Interviewer: The target is Protein yippee-like from Opuntia streptacantha: MAEEVGSRLYYCFVCRNYVGRHDDIVSKAFQAHSGRAFLFSHAENIVAGPKEDRHLLTGLHTVADVFCSDCGESLGWKYIKAYEASQKYKEGKVVLEKFKIIQDD

The starting binder is a nanobody, numbered sequentially along its chain: EVQLVESGGGLVQPGGSLRLSCVGSGRGIDKLVMGWYRQAPGQEPEFLARIGIKGGAVYADSVKGRFTISRDLAKSTVYLQMDYLKPEDTAVYYCNALGVPEEGEAWGQGTQVTVSS

Modelled complex:
């Protein structure tokens, strides 16, 4: 059933599985090497892969790649831990790469 | 809670084929995202293939066209068919399962594949 309140939905670009809501976007200012990415406070129908420590431009983080649960396509990553205090707001949140998701309408 | 056991590894000549099996026990694999990885000595683990709960499959470029992931839900088993094997495919092959409640992932103990003449 379509939402009547105006919140747009996002879907996996491969299989169209539902993955999140526009209202859950915390920031549109993220960047993957593939292009723009959105930070979501919550995402649906994803599974997290192995945890990895990565030295990002903003410091050391523990992250896990996330995959669509239906088709297994890589969609982005989840922040597990941020070691810099200024980056702690990311913990538990999910980055979805913009061209890996499709907005309805 | 799910335990994974790989089998089917062994010694094979270049150009040969092997089919690896990964049997899940303790619970069914029907709601798990299953995958295959390999690790050669002194190297980082390499992703090979992943199969989603609806049966879609994703492959690493290095094995696309040569490896095929599949599953038999009734047997709680995921397979990796490996064709046209090369010496650089020599490694320990692992399966994993994602979406295990509260743990995030489960891994098998691995099976050795050696491609040598």
């Amino acid at each position: 059933m379509a939402e009547e309140v105006g919140s747009r939905l996002y879907y996996c670009f491969v299989c169209r599985n539902y993955v999140g809501r526009h209202d859950d976007i915390v920031s549109k200012a993220f960047q993957a090497h593939s292009g723009r990415a959105f930070l979501f406070s919550h995402a649906e129908n994803i599974v997290a892969g192995p945890k990895e420590d990565r030295h990002l431009l903003t410091g050391l983080h523990t992250v896990a790649d996330v995959f669509c649960s239906d088709c297994g396509e890589s969609l982005g990553w989840k922040y597990i831990k941020a070691y810099e205090a200024s980056q702690k707001y990311k913990e538990g949140k999910v980055v979805l790469e913009k061209f890996k998701i499709i907005q309805d309408d | 809670e799910v335990q994974l056991v790989e089998s089917g590894g062994g010694l094979v000549q270049p150009g040969g084929s092997l089919r690896l099996s990964c049997v899940g026990s303790g619970r069914g694999i029907d709601k798990l995202v299953m995958g295959w990885y390999r690790q050669a000595p002194g190297q980082e683990p390499e992703f090979l293939a992943r199969i989603g709960i609806k049966g879609g499959a994703v492959y690493a470029d290095s094995v696309k066209g040569r490896f095929t992931i599949s599953r038999d839900l009734a047997k709680s088993t995921v397979y990796l068919q490996m064709d046209y094997l090369k010496p650089e495919d020599t490694a320990v092959y692992y399966c994993n399962a994602l979406g295990v409640p509260e743990e995030g992932e489960a891994w098998g103990q691995g099976t050795q594949v050696t491609v040598s003449s």

Where do they meet?

Designer: At the target's strand residues Val47, Ala48 and Phe67, and neighbouring loops that include Gly49 and Ser69 to Gly72. Nothing here is measured in a lab: structures are computed, and each effect is judged from the predicted interface.

Interviewer: What happens with R50V, A57L and G104M?

Designer: In the binder's CDR2, Arg50 lies against target Phe67 and hydrogen-bonds to the Gly72 backbone, while Ala57 grazes Cys71. Gly104 in CDR3 brushes target Ala48. The variant is a far poorer predicted binder, with no reliable pose. Valine cannot make arginine's hydrogen bond, but any of the three could be responsible.

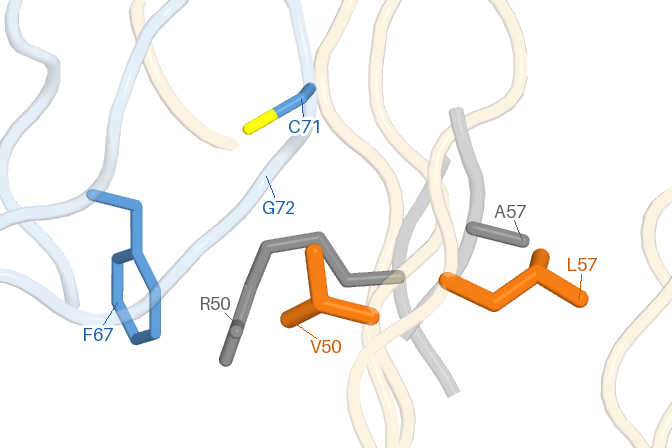
R50V and A57L near target Phe67, Cys71 and Gly72, with old side chains gray, new ones orange and target residues blue. Only one of the repeated predictions is pictured each time, with dashes for its possible hydrogen bonds; the text counts only contacts that most of the models share.

Interviewer: And V33Y, G52D and G55I?

Designer: Val33 in CDR1 rests on target Val47 and Ser69. In CDR2, Gly52 skims target Ser69 to Gly72, and Gly55 skims Asp70. This gives a much poorer predicted binder that the model cannot place. All three add bulk, so crowding is plausible.

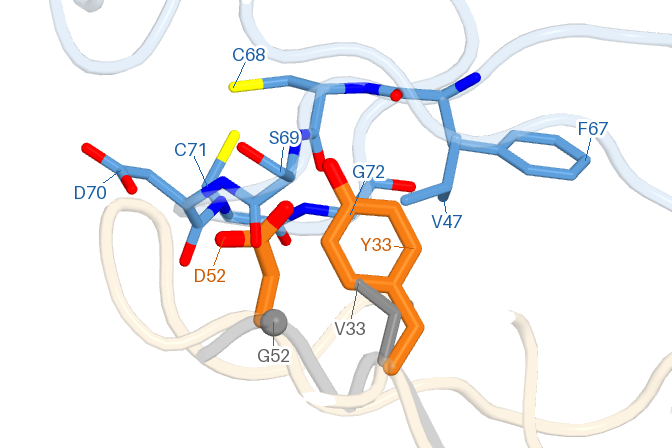
V33Y and G52D, overlaid on the earlier pose, near target Val47 and Phe67 to Gly72.

Interviewer: What about R50K, G52S and G56S?

Designer: These replace the arginine on target Phe67 and Gly72, and two CDR2 glycines lightly touching Asp70 and Cys71. Again we get a far poorer predicted binder without a dependable pose. Keeping the positive charge is not enough in this combination.

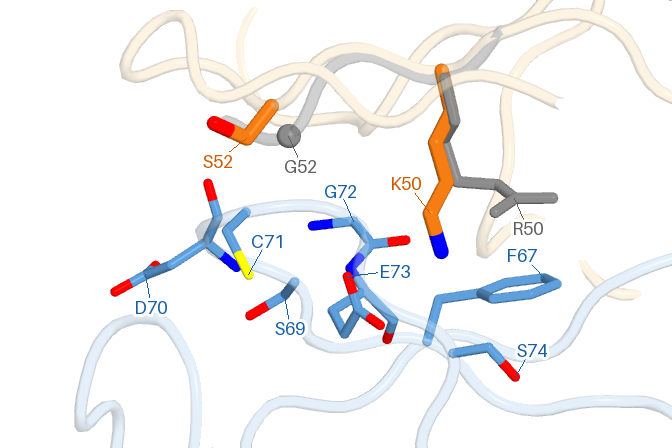
R50K and G52S, overlaid on the earlier pose, near target Phe67 and Ser69 to Ser74.

Interviewer: R50G with G56R and G99Y?

Designer: Arg50's side chain goes, while Gly56, beside target Asp70, and CDR3's Gly99, grazing Val47, gain large ones. The result is a much poorer predicted binder, its placement uncertain. An arginine elsewhere in CDR2 does not compensate here.

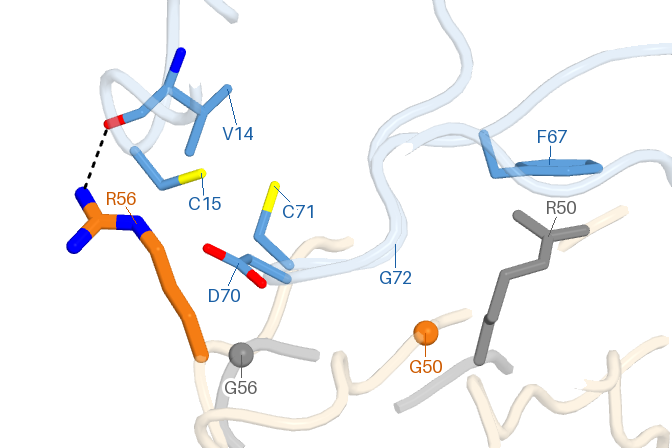
G56R and R50G near target Val14, Cys15, Phe67 and Asp70 to Gly72.

Interviewer: How about R50H and L98Q?

Designer: Arg50 and CDR3's Leu98 share target Phe67, and Leu98 also covers Val47, Ala48 and Gly49. The pair makes a far poorer predicted binder with no settled pose. Histidine is shorter, and polar glutamine may suit that hydrophobic patch badly.

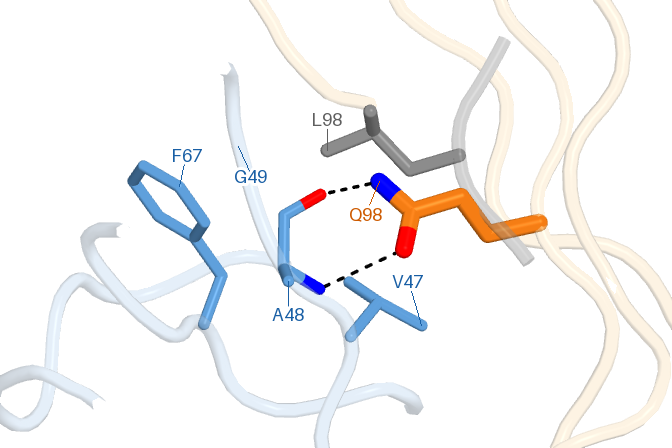
L98Q near target Val47, Ala48, Gly49 and Phe67.

Interviewer: Take G52A, L98F and G104S.

Designer: Gly52 borders the target's Asp70 loop, Leu98 covers the hydrophobic patch, and Gly104 brushes Ala48. This too is a much poorer predicted binder, lacking a trustworthy pose. Each residue grows, so the fit may be too tight somewhere.

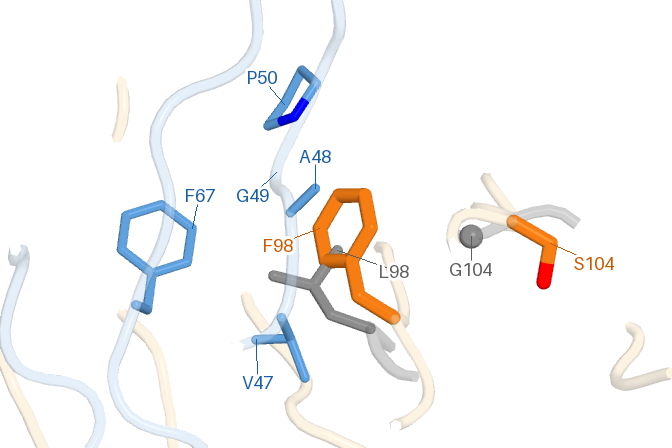
L98F and G104S near target Val47 to Pro50 and Phe67.

Interviewer: What does R50L do alone?

Designer: It isolates the residue touching target Phe67 and Gly72. It yields a far poorer predicted binder, with no convincing placement. Hydrophobic bulk apparently cannot replace arginine's reach and hydrogen bonding.

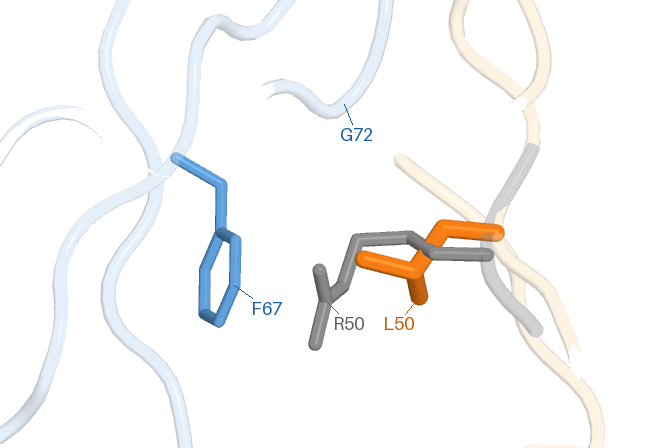
R50L near target Phe67 and Gly72.

Interviewer: And R50S?

Designer: The same contacts are at stake, and it is likewise a much poorer predicted binder with an unresolved pose. Serine can donate a hydrogen bond but is probably too short. The starting sequence remains the working design.

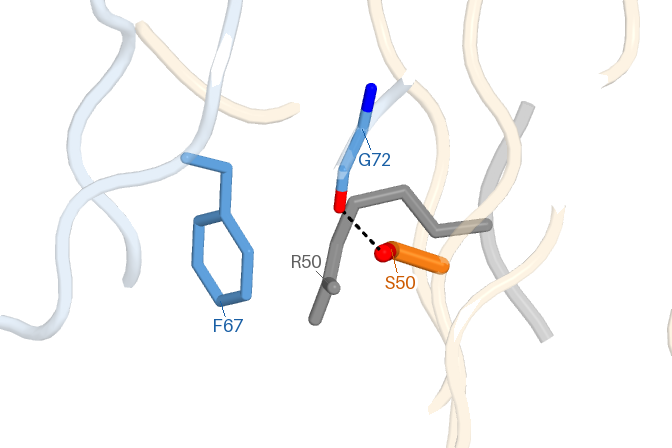
R50S near target Phe67 and Gly72.

Interviewer: What comes of V58R?

Designer: Val58 in CDR2 sits against target Gly72. The mutant is a poorer predicted binder and is set aside. Arg58 contacts target Glu73 and forms a salt bridge, but an exposed charge pair may not repay the loss of valine's compact fit.

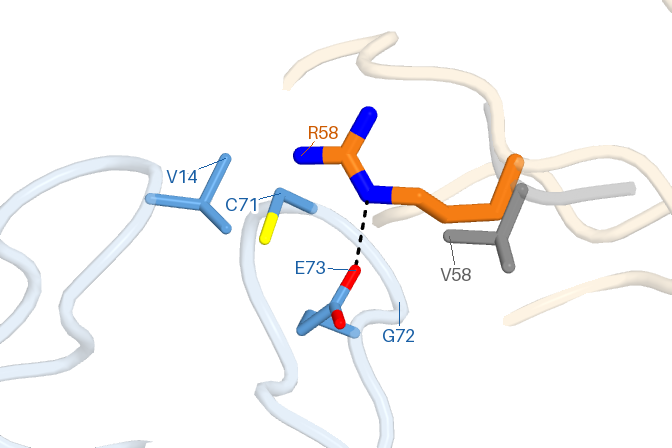
V58R near target Val14, Cys71, Gly72 and Glu73.

Interviewer: What comes of I53R?

Designer: Ile53 in CDR2 makes backbone hydrogen bonds with target Ser69 and Asp70. The mutant is a better predicted binder and becomes the working design. Arg53 keeps only the Ser69 bond, but binder Gly56 and Gly99 gain backbone bonds to Asp70 and Ala48, and Val33 reaches Gly72. Val58 leaves Gly72, and Leu98 leaves Val47 and Gly49. The gain may come from this reseating, or from positive charge near acidic Asp70.

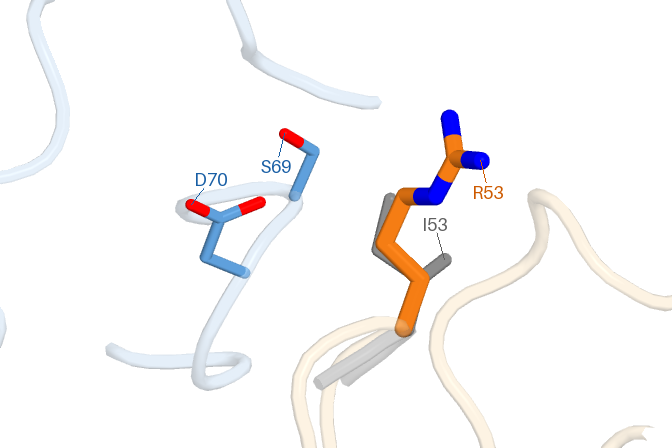
I53R near target Ser69 and Asp70.

Interviewer: How do V33I and M34L fare?

Designer: Val33 now touches target Val47, Ser69 and Gly72, while its neighbour Met34 has no lasting contact. Together they make a better predicted binder, and both are kept. Ile33 lies on Val47 and Phe67, and Leu34 stays out of contact. Binder Arg53 gains a salt bridge to Asp70, Glu103 settles against Ala48 and Lys51, and Val58 loses a contact with Glu73. Isoleucine may fill the hydrophobic patch better, though neither mutation is tried alone.

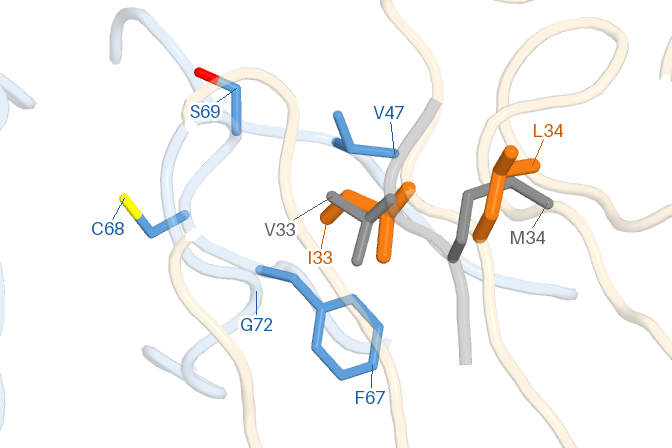
V33I and M34L near target Val47, Phe67, Ser69 and Gly72.

Interviewer: And V100A?

Designer: Val100 in CDR3 makes no consistent target contact. Trimming it produces a poorer predicted binder, so valine stays. Ala100 has no steady contact either. Binder Ile33 and Val58 pick up Gly72 and Glu73, but Glu103 comes away from Ala48, Lys51 and Ala64. Valine may help shape CDR3.

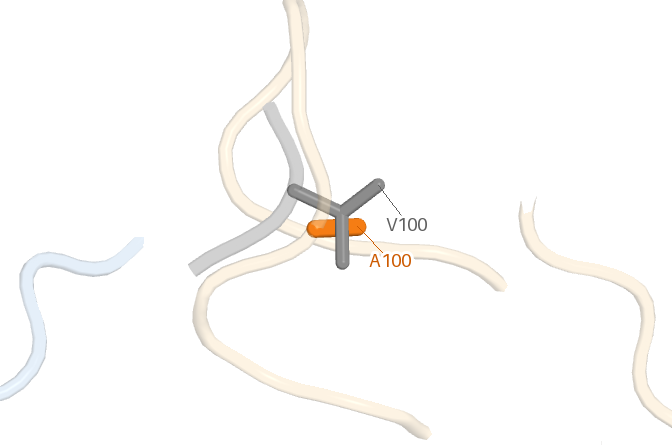
V100A, with no target residue close enough to draw.

Interviewer: What about G52Q?

Designer: Gly52 lies just against target Ser69 to Gly72. With glutamine it is a far poorer predicted binder, and no credible pose emerges. There is probably no room for a long side chain.

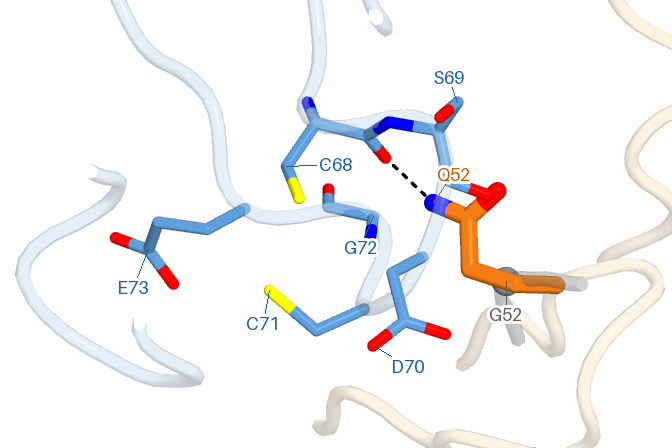
G52Q near target Cys68 to Glu73.

Interviewer: And G52A with E103A?

Designer: Alongside that same glycine, this changes CDR3's Glu103, which touches target Ala48, Lys51, Ala64 and Ile80 and forms a salt bridge with Lys78. It is a poorer predicted binder and is dropped. Ala52 fits against Asp70 and Cys71, while Ala103 only grazes Pro50 and Lys51. Binder Arg53 loses its Ser69 bond and Asp70 salt bridge, and Lys54 trades its backbone bond to Asp70 for a salt bridge. A methyl can evidently fit at 52, but the cost could come from either mutation.

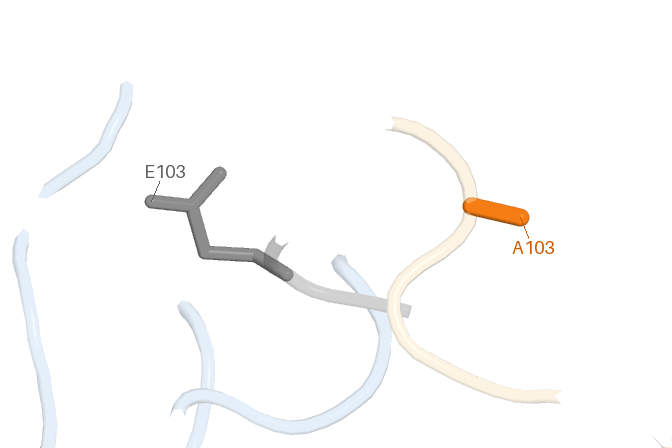
E103A, with the old binder overlaid on the new pose and no target residue close enough to draw.

Interviewer: What does I33F do?

Designer: Ile33 rests on target Val47 and Phe67. Phenylalanine gives a much poorer predicted binder with no reliable placement. The ring is probably too large, which would also fit the earlier tyrosine trial.

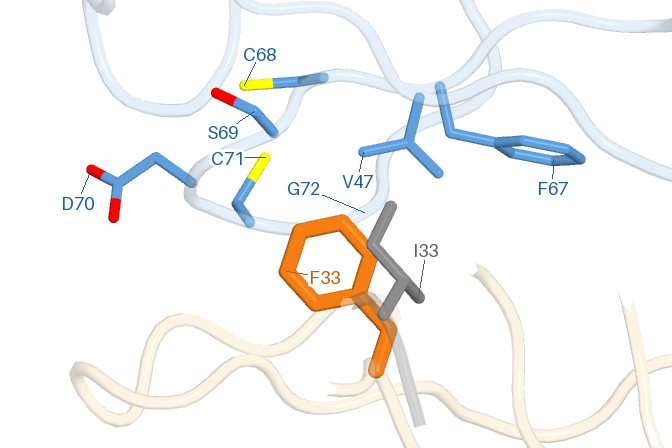
I33F near target Val47 and Phe67 to Gly72.

Interviewer: And L32A, K54R and E105Q?

Designer: Leu32 in CDR1 has no steady contact, Lys54 in CDR2 lies on target Asp70 with a backbone bond, and Glu105 in CDR3 touches Pro50. The trio makes a better predicted binder and is carried forward. Each new residue behaves like the old one. Binder Ile33 adds Gly72, and Glu103 gains backbone bonds to Ala48 and Lys51 while losing its packing on Ala48. Gly99's bond to Ala48 and Arg53's salt bridge also go. CDR3 may sit better, but the contacts don't reveal which mutation helps.

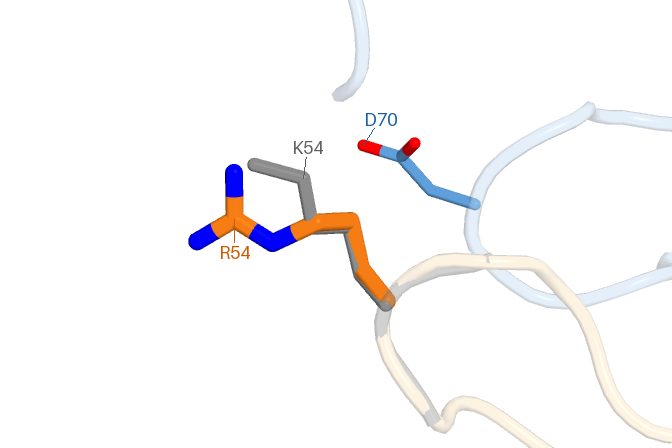
K54R beside target Asp70.

Interviewer: Which design is best overall?

Designer: The one carrying L32A, V33I, M34L, I53R, K54R and E105Q, a far better predicted binder than the start, with a confidently modelled interface: EVQLVESGGGLVQPGGSLRLSCVGSGRGIDKAILGWYRQAPGQEPEFLARIGRRGGAVYADSVKGRFTISRDLAKSTVYLQMDYLKPEDTAVYYCNALGVPEEGQAWGQGTQVTVSS

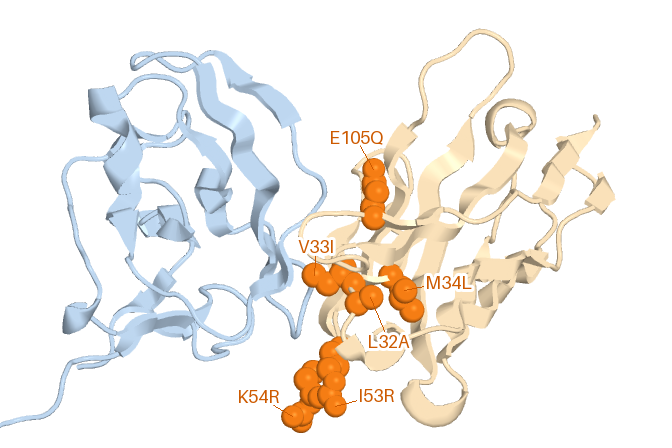
The final complex, target pale blue and binder pale orange, with side chains that differ from the start as orange spheres.

Interviewer: So what does this target want?

Designer: The predictions favor medium aliphatic side chains on its hydrophobic patch: binder Ile33 on Val47 and Phe67, and Leu98 on Phe67. They favor Arg50 reaching past Phe67 to the Gly72 backbone. Binder positions 53 to 56 hold target Ser69 and Asp70 through backbone hydrogen bonds, with arginine preferred to isoleucine at 53. In CDR3, Glu103 and Gly104 bond to the backbone of Ala48, Gly49 and Lys51, Glu103 pairs with Lys78, and Gln105 rests on Pro50. The predictions argue against replacing Arg50, placing an aromatic ring at 33 or a long side chain at 52, putting arginine at 58, and trimming Val100.